Review of an antibody Fv designed against a Hyphomonadaceae carrier domain-containing protein

The starting design was an antibody Fv that sat across a stretch of short helices and loops on a carrier domain-containing protein from Hyphomonadaceae. All structures and binding outcomes described here came from computation, and none was measured.

Target sequence, possibly one domain of the full protein: MSAREDRLSDIRMIVAHAIGLTPADMADEVDLLTTFTADWREIGTAITRIEEKYRVSIPMDEVGKNPTILSIYRATTHHANWPE

Starting design: VH: DVQLQESGPSLVKPSQTLSLTCSVTGDSVTKAGWSWIRKFPGNRLEYMGYVLNARIIYYNPSLKSRISITRDTSKNQYYLDLNSVTTEDTATYYCANLRRNYWGQGTLVTVSA VL: DIVLTQSPATLSVTPGNSVSLSCRASQSVDEFLHWYQQKSHESPRLLIKYATERHSGIPSRFSGSGSGTDFTLSINSVETEDFGMYFCQQRLDSPLTFGGGTKLEIK

Computed backbone of the complex, before any changes:
């Protein structure tokens, strides 16, 4: 797997666990709040775990009003200065 | 309190389509994660697939050419269709939502001439 | 497909004693390993989620450990209602897969 795929997979795993799902249950483009009935506390937990793992700060407003695994990944890449 | 109940035939002839219904009470099939799982004789469990929404449906690749999972939100039901069955499809079929830990009681379907 | 190998296939135990059931994955599944109990004519009952987290209402004599490829379900002081089949399930990658099961039976 590429480094991008590994990082996306890590983000998916952290988000899945934080909201009470598993990675195989999820699609990366799907709204976590409406489709999976996550709440903002669970999203915040995911973000905190990502911040700790990668030693970054991710403002919650950057994950968007309709947070997805992809929007969280994109916010993480921006603040971690990952390529792509 | 949430209940899932499988219904459908207990005997299906080879080459026919196995069709099962899962009736859900106490929660909505519009939520994600409604799946079908089967248990073969000899205790082997196989995850068959799930429906996420109208556009995103996952099927186990071993079944992809034969399986269809659909839902009817007005009846709060979802369905399994398995085409071209053989005796190897004899199993107990469960409807389930793994995220919410809901399981039906299971229904035995025998495929026999 | 990720293969889960459970051992032993059958485990005989006298009530009151403790046991450990093994599940080994063919590749890492991180913490996305769940344990189920299934008694005859019943649906699977979730015991442990995410390798170590007891599901609500599950007695404390059940515990899970491990991550990656090697996982253990421990039952301290087995009770008569604990006899039955035990399955592990990985939920990291599609297709979801189950282990072949361990039968826990009275010695």
């Amino acid at each position: 797997m590429s480094a991008r795929e590994d990082r996306l997979s890590d983000i998916r795993m952290i988000v899945a666990h934080a909201i009470g799902l598993t990675p195989a249950d999820m699609a990366d483009e799907v709204d976590l709040l409406t489709t999976f009935t996550a709440d903002w506390r669970e999203i915040g937990t995911a973000i905190t775990r990502i911040e700790e793992k990668y030693r970054v700060s991710i403002p919650m407003d950057e994950v968007g009003k309709n947070p997805t695994i992809l929007s969280i990944y994109r916010a993480t890449t921006h603040h971690a200065n990952w390529p792509e | 309190d949430v209940q899932l109940q499988e219904s459908g035939p207990s005997l299906v002839k080879p080459s026919q389509t196995l069709s099962l219904t899962c009736s859900v009470t106490g929660d909505s099939v519009t939520k994600a994660g409604w799946s079908w799982i089967r248990k073969f004789p000899g205790n082997r469990l196989e995850y068959m697939g799930y429906v996420l929404n109208a556009r995103i449906i996952y099927y186990n690749p071993s079944l992809k050419s034969r399986i269809s999972i659909t839902r009817d939100t007005s009846k709060n039901q979802y369905y399994l269709d398995l085409n071209s069955v053989t005796t190897e499809d004899t199993a107990t079929y469960y409807c389930a939502n793994l995220r919410r830990n809901y399981w039906g009681q299971g229904t035995l379907v025998t495929v026999s001439a | 497909d990720i293969v889960l190998t459970q051992s032993p296939a059958t485990l005989s135990v006298t009530p009151g004693n403790s046991v450990s059931l093994s599940c080994r994955a063919s590749q890492s599944v991180d913490e996305f390993l769940h344990w189920y109990q299934q008694k005859s004519h019943e649906s699977p009952r979730l015991l442990i989620k995410y390798a170590t987290e007891r599901h609500s209402g599950i007695p404390s004599r059940f515990s899970g450990s491990g991550s990656g490829t090697d996982f253990t379900l421990s039952i301290n002081s087995v009770e008569t209602e604990d006899f039955g089949m035990y399955f592990c399930q990985q939920r990291l990658d599609s297709p979801l897969t189950f282990g072949g099961g361990t039968k826990l039976e009275i010695k």

Binder residues carry the prefix H: for the heavy chain or L: for the light chain, and target residues carry none. Numbering runs sequentially along each chain and follows no antibody scheme.

The light chain covered the target from M13 to P23. L:F32 lay against M13, H17, T22 and P23, with L:D30 also on M13 and L:L92 on M13 and P23. L:E31 and L:E53 hydrogen-bonded to H17. L:Y50 rested on H17 and G20 and bonded to the backbone of the G20–L21 loop, while the main chain of L:R91 bonded to T22. On the heavy side, H:Y50 bonded to the backbone of D25, H:L52 met T35 and F36, and H:K31 touched T37. H:R99 lay along L21, bonding to T37 and to the backbone of I19 and F36.

Each variant was built from, and compared with, the best design so far, called the reference.

The first variant, H:I56L, was predicted to associate with the target about as readily as the reference. The isoleucine, in CDR-H2, only grazed A27 and V30, and the leucine grazed these and E29. Elsewhere, H:Y50 gained a bond to the A24 backbone and H:L52 came away from T35. Moving a branch on a side chain with so little contact probably mattered little, and the starting design remained the reference.

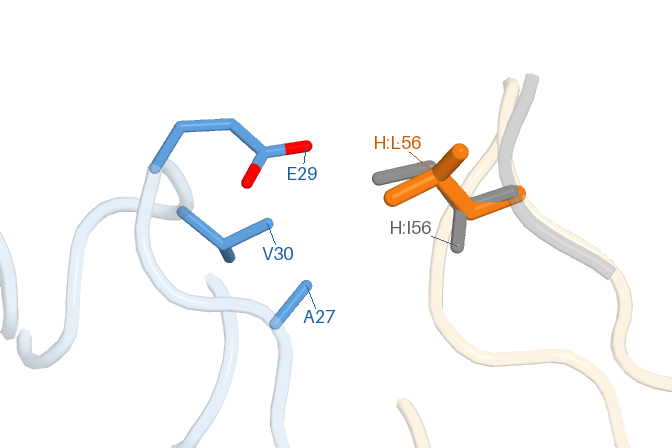
H:I56L beside target A27, E29 and V30, with the old side chain in gray, the new one in orange and target residues in blue, as in all the close-ups. Only one of the repeated predictions is pictured each time, with dashes for its possible hydrogen bonds; a bond that most other predictions lack is treated as absent in the text.

The variant combining H:A32P, H:Y50R and L:D30Y was predicted to be a tighter binder than the reference. Where H:Y50 had bonded to the D25 backbone, the arginine bonded to the A24 backbone and formed a salt bridge with D25, a natural pairing for a long, positive side chain. In CDR-L1, the tyrosine took over the aspartate's contact with M13, while the proline in CDR-H1 merely brushed T35. H:L52 lost T35 and H:R99 lost its bond to I19. The gain could not be divided among the mutations from this comparison, and all three were carried into the new reference.

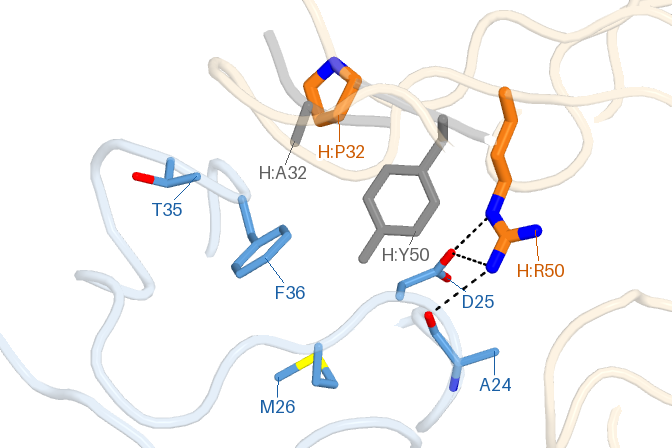
H:Y50R and H:A32P with target A24, D25, M26, T35 and F36.

The predicted effect of L:Y30N, L:Y50L and L:L92F together was much weaker binding. The variant could not be placed reliably on the target, so only the old contacts offered clues. L:Y30 had covered M13, and L:L92 had lain on P23 with a main-chain bond to A24. L:Y50, in CDR-L2, had rested on H17 and bonded to the L21 backbone. Leucine has neither a ring nor a hydroxyl, which made that mutation a plausible cause, though either of the others could have contributed. The reference was kept.

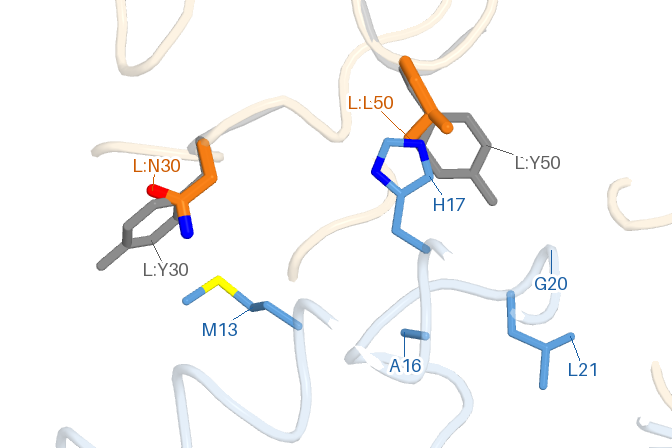
L:Y50L and L:Y30N, laid onto the earlier design's pose, with target M13, A16, H17, G20 and L21.

L:F32D, L:R91T and L:L96M yielded a binder expected to grip the target far less firmly than the reference, and again no dependable pose emerged. L:F32 had spanned M13, H17, T22 and P23, and a small, charged aspartate would be a poor substitute for a ring on that surface. In CDR-L3, L:R91 had leaned on T22 and bonded to it through the main chain, whereas L:L96 had hardly reached A24. The phenylalanine was the leading suspect, without being isolated. The mutations were dropped.

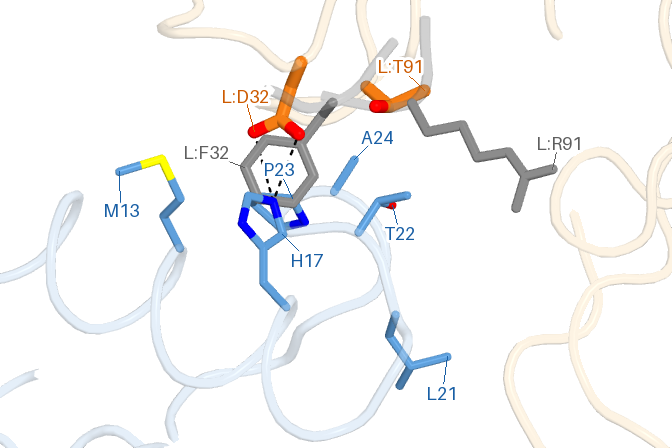
L:F32D and L:R91T with target M13, H17, L21, T22, P23 and A24.

With H:N53S and L:L92G, the modelled hold on the target loosened. H:N53 had only skimmed V30 and T35, and the serine still skimmed T35. The larger change was at L:L92, where glycine gave up both the packing on P23 and the main-chain bond to A24. L:E31 and L:F32 also stopped packing against H17. Removing the side chain may have made the loop more flexible and unsettled its neighbours, although the serine could not be cleared. Neither mutation was kept.

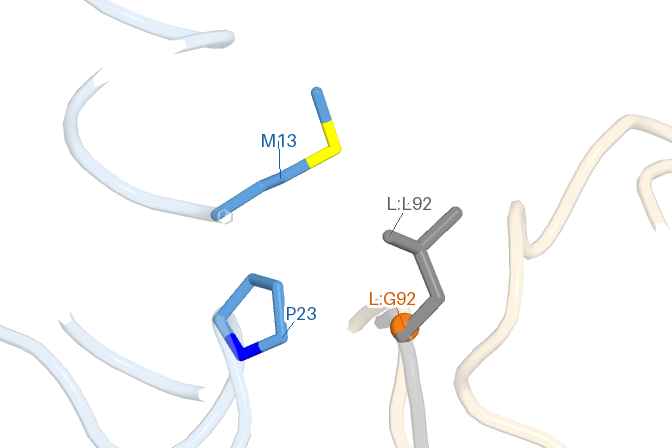
L:L92G with target M13 and P23.

On its own, L:Y30D appeared in the prediction to hurt binding. This mutation restored the starting residue, so it showed that the tyrosine was contributing to the reference. Both side chains touched M13, and the contacts alone did not explain the difference. A reasonable inference was that methionine's nonpolar side chain suited an aromatic face better than a carboxylate, which is costly to strip of water. L:Y30 stayed.

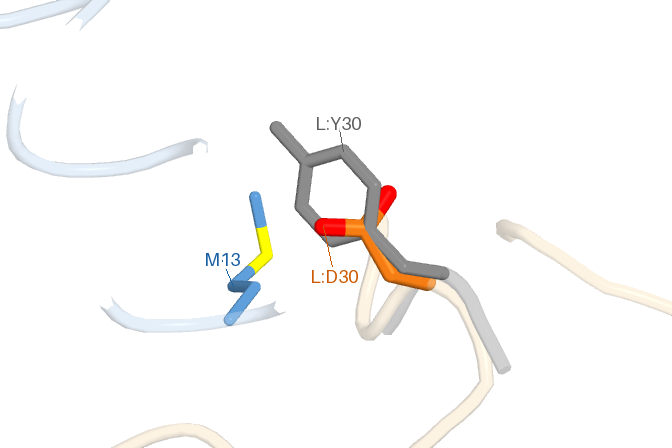
L:Y30D with target M13.

The H:G33L variant was predicted to associate more readily than the reference. The glycine, in CDR-H1, had made no lasting contact, whereas the leucine reached D25 and F36. H:R99 also recovered its bond to the I19 backbone. The leucine probably filled an empty space and gave the ring of F36 a hydrophobic partner. As the only mutation, it could be credited with the gain, and the variant became the reference.

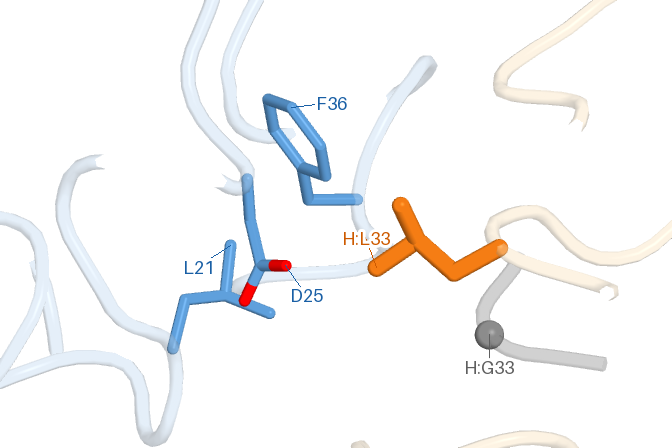
H:G33L with target L21, D25 and F36.

The variant carrying H:L33G, L:Y50L and L:D93G was computed to be a far looser binder than the reference, and its position on the target was uncertain. It removed the leucine from D25 and F36, along with the tyrosine that lay on H17 and L21 and bonded to the L21 backbone. L:D93 had been only marginally in touch with A24. Earlier designs had been placed on the target with H:G33, so that reversal alone seemed an insufficient explanation. Suspicion fell again on L:Y50L, and the reference stood.

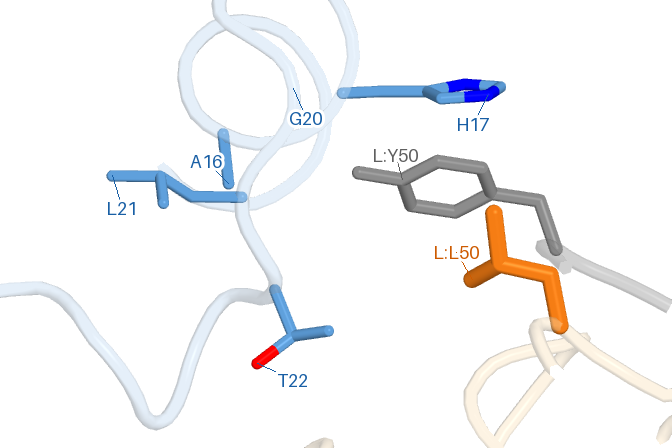
L:Y50L with target A16, H17, G20, L21 and T22.

The predicted effect of H:A54P with L:S94I was stronger binding. In CDR-L3, the serine had scarcely met A24, while the isoleucine settled against it, a sensible nonpolar match for alanine's methyl group. Neither alanine nor proline at the CDR-H2 position made steady contact, and H:R99 lost its I19 bond once more. The isoleucine offered the visible explanation, but the proline might have helped by stiffening its loop. Both were carried into the new reference.

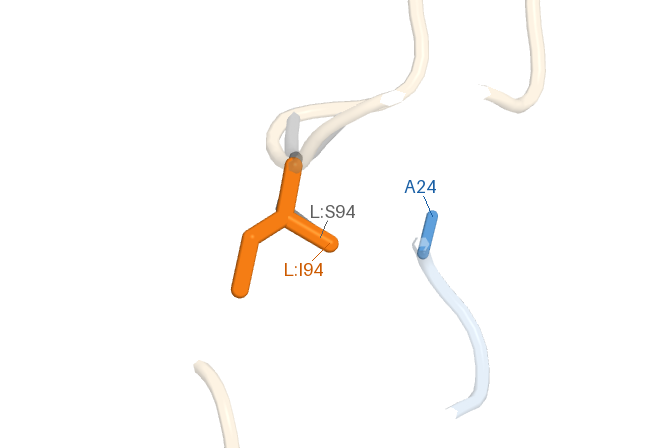
L:S94I with target A24.

H:L52H and H:R55E yielded a binder expected to grip less firmly than the reference. The histidine still lay on F36, as the leucine had, and neither residue at H:55 engaged the target. However, H:L33 lost F36, L:L92 lost M13 and L:I94 lost A24. New hydrogen bonds from H:R99 to I19 and T37, and from H:R100 to T37, apparently did not compensate. The more polar histidine may have shifted the fit at the expense of nonpolar packing. The pair was not adopted.

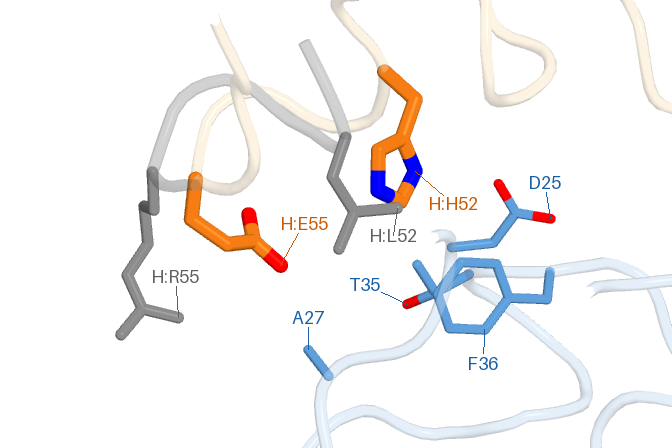
H:L52H and H:R55E with target D25, A27, T35 and F36.

With H:L52S, L:Y30S and L:F32L, the predicted hold loosened greatly, and no trustworthy pose was found. Serines replaced the leucine on F36 and the tyrosine on M13, while leucine replaced the ring spanning M13, H17, T22 and P23. Each mutation reduced the nonpolar surface offered to the target, so the loss may well have been cumulative. The reference was unchanged.

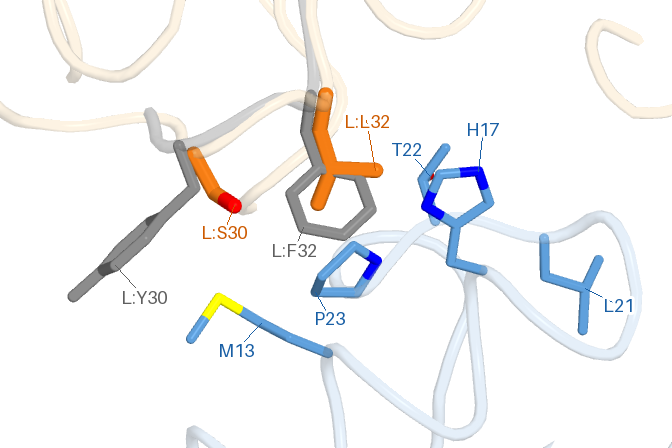
L:F32L and L:Y30S, laid onto the earlier design's pose, with target M13, H17, L21, T22 and P23.

The combination of H:P32F, H:L33I and L:F32A seemed to hurt modelled binding severely, also leaving the pose unresolved. H:P32 and H:L33 had both rested on F36, where a bulky ring and a differently branched side chain might have fitted poorly. Alanine could cover little of the surface held by L:F32. Aspartate, leucine and alanine at that light-chain position had now all accompanied large predicted losses, though always alongside other mutations. This variant was discarded.

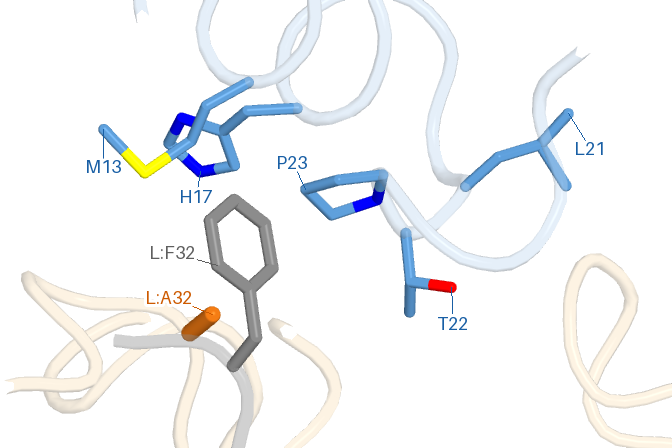
L:F32A with target M13, H17, L21, T22 and P23.

The L:R91Y variant was predicted to associate about as readily as the reference. The tyrosine kept the arginine's packing and main-chain bond at T22, added contact with L21 and bonded to the G20 backbone, but lost the main-chain bond to A24. H:R50 traded its A24 bond for a salt bridge with D25, and H:R99 gained bonds to I19 and T37. Meanwhile H:L33 left F36 and L:F32 left T22. Gains and losses seemed to cancel, suggesting that a positive charge was not required here. L:R91 was retained.

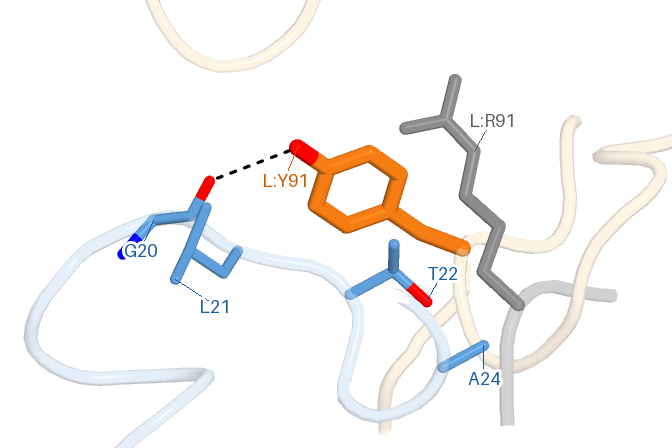
L:R91Y with target G20, L21, T22 and A24.

The variant with H:L33G, H:R50Y and H:R99K was expected to be a much looser binder than the reference. Glycine gave up the packing on D25 and F36, and the tyrosine bonded to D25 where the arginine had bonded to the A24 backbone. In CDR-H3, the lysine stayed on L21 but bonded to the backbone of I19 instead of F36. H:P32 picked up T37, while L:Y50 lost packing on L21 and T22 and L:R91 lost its bond to A24. Losing the leucine probably explained part of the drop, but the shares of the two arginines were unknown. None of the mutations was kept.

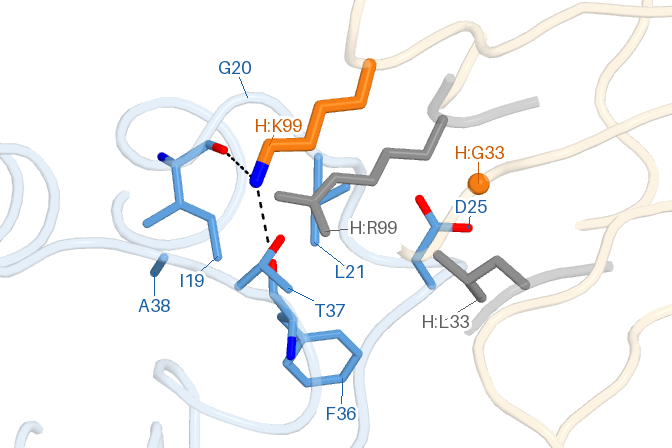
H:R99K and H:L33G with target I19, G20, L21, D25, F36, T37 and A38.

The predicted effect of H:K31S with H:I56L was neither stronger nor weaker binding. H:K31 had touched T37 in the starting design but no longer made steady contact, and neither did the serine. The leucine skirted A27 and V30 much as the isoleucine had, though it missed E29. Both positions appeared peripheral, and the reference stood.

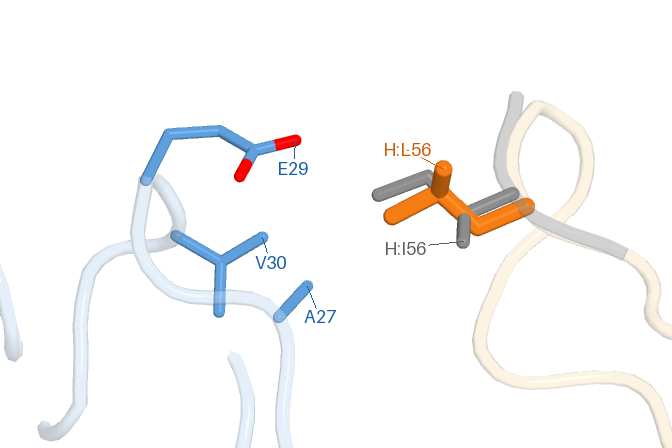
H:I56L with target A27, E29 and V30.

H:R55E alone yielded a binder expected to grip just as firmly as the reference. Neither side chain had a stable contact with the target, which probably explained why even a charge reversal was tolerated. This pointed to H:L52H as the likelier cause of the earlier loss when the two were paired. H:R55 remained.

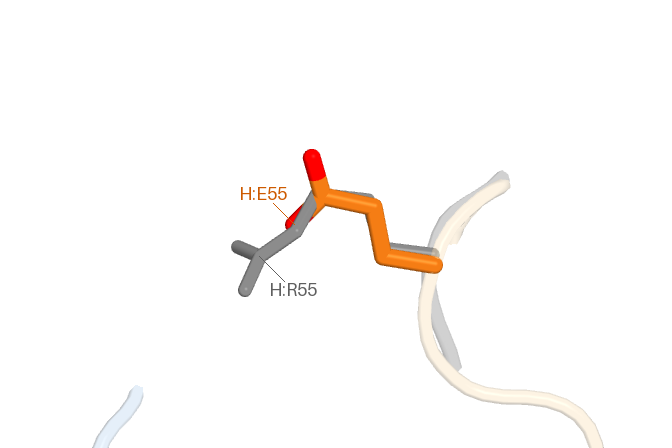
H:R55E, with no target residue close enough to be drawn.

With H:R55E and H:L98F, the computed hold on the target was essentially unchanged. Neither position engaged the target before or after mutation. H:R99, next to the new phenylalanine in CDR-H3, regained its I19 bond, while H:L33 slipped off F36. The extra bulk brought no evident benefit, and the reference was kept.

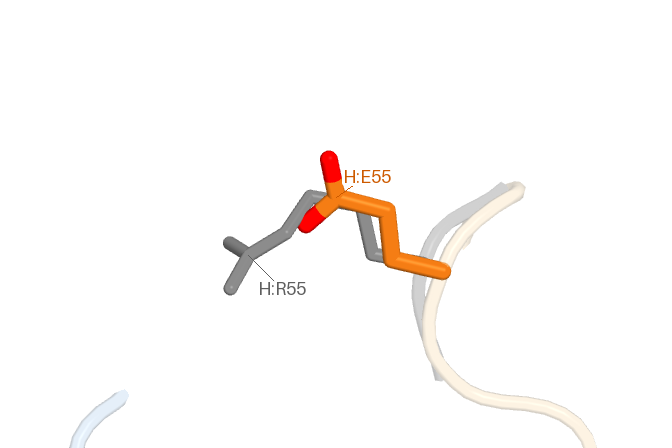
H:R55E, shown without target residues because none lay near enough.

H:I56L, made alone in the current reference, seemed neutral for predicted binding. The isoleucine's faint contacts with A27, E29 and V30 disappeared, and H:R99 again bonded to I19. That bond had come and gone across gains, losses and ties, so it was a poor guide to the outcome. The mutation was not carried forward.

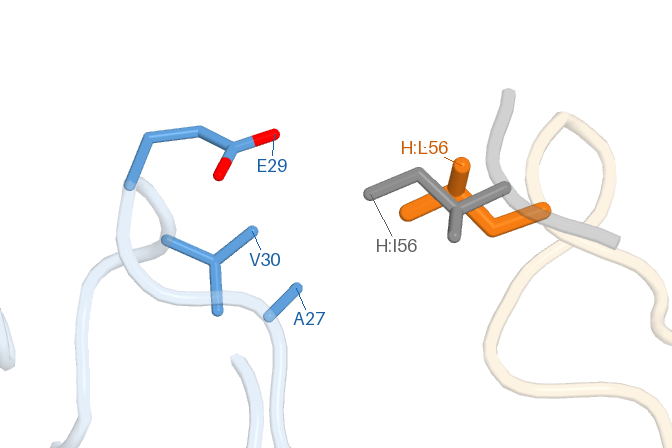
H:I56L near target A27, E29 and V30.

The best design overall was the reference established by H:A54P and L:S94I, which also carried H:A32P, H:G33L, H:Y50R and L:D30Y. It was predicted to bind far better than the starting design, and its interface was modelled with confidence.

Final design: VH: DVQLQESGPSLVKPSQTLSLTCSVTGDSVTKPLWSWIRKFPGNRLEYMGRVLNPRIIYYNPSLKSRISITRDTSKNQYYLDLNSVTTEDTATYYCANLRRNYWGQGTLVTVSA VL: DIVLTQSPATLSVTPGNSVSLSCRASQSVYEFLHWYQQKSHESPRLLIKYATERHSGIPSRFSGSGSGTDFTLSINSVETEDFGMYFCQQRLDIPLTFGGGTKLEIK

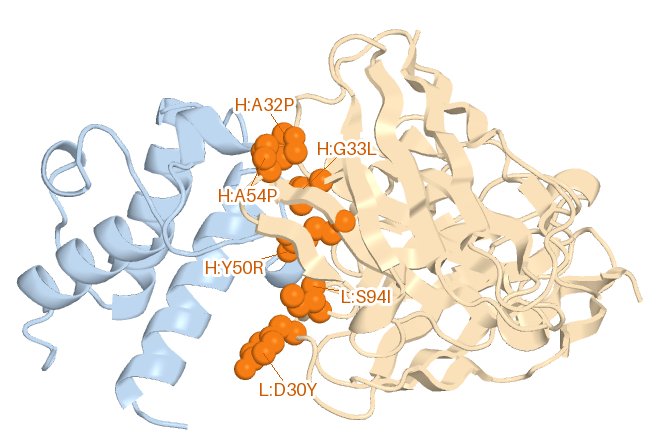
The whole final complex, with the target in pale blue, the binder in pale orange and side chains that differ from the start as orange spheres.

Taken together, the predictions favored aromatic cover over the target's M13 to P23 stretch. Tyrosine at L:30 was preferred to aspartate against M13. L:F32 spanned M13, H17, T22 and P23, and L:Y50 combined packing with a bond to the L21 backbone. The case for these last two rested on combined mutations, but every variant that replaced either fared much worse. L:E31 and L:E53 supplied polar partners for H17 and were never varied.

The predictions also favored nonpolar side chains around P23, A24 and F36: leucine at L:92, isoleucine at L:94, and leucines at H:33 and H:52 beside H:P32. Of these, only H:L33 was shown to help on its own. Arginines at H:50 and H:99 reached the backbone of A24 and F36, although the salt bridge from H:R50 to D25 was absent from the final model. L:91 accepted either arginine or tyrosine against T22, and the substitutions tried at H:31, H:55, H:56 and H:98 made little difference. The changes to avoid, as modelled, were replacing the light-chain rings at L:30, L:32 and L:50, cutting packing residues back to glycine or serine, and putting polar side chains against M13 or F36.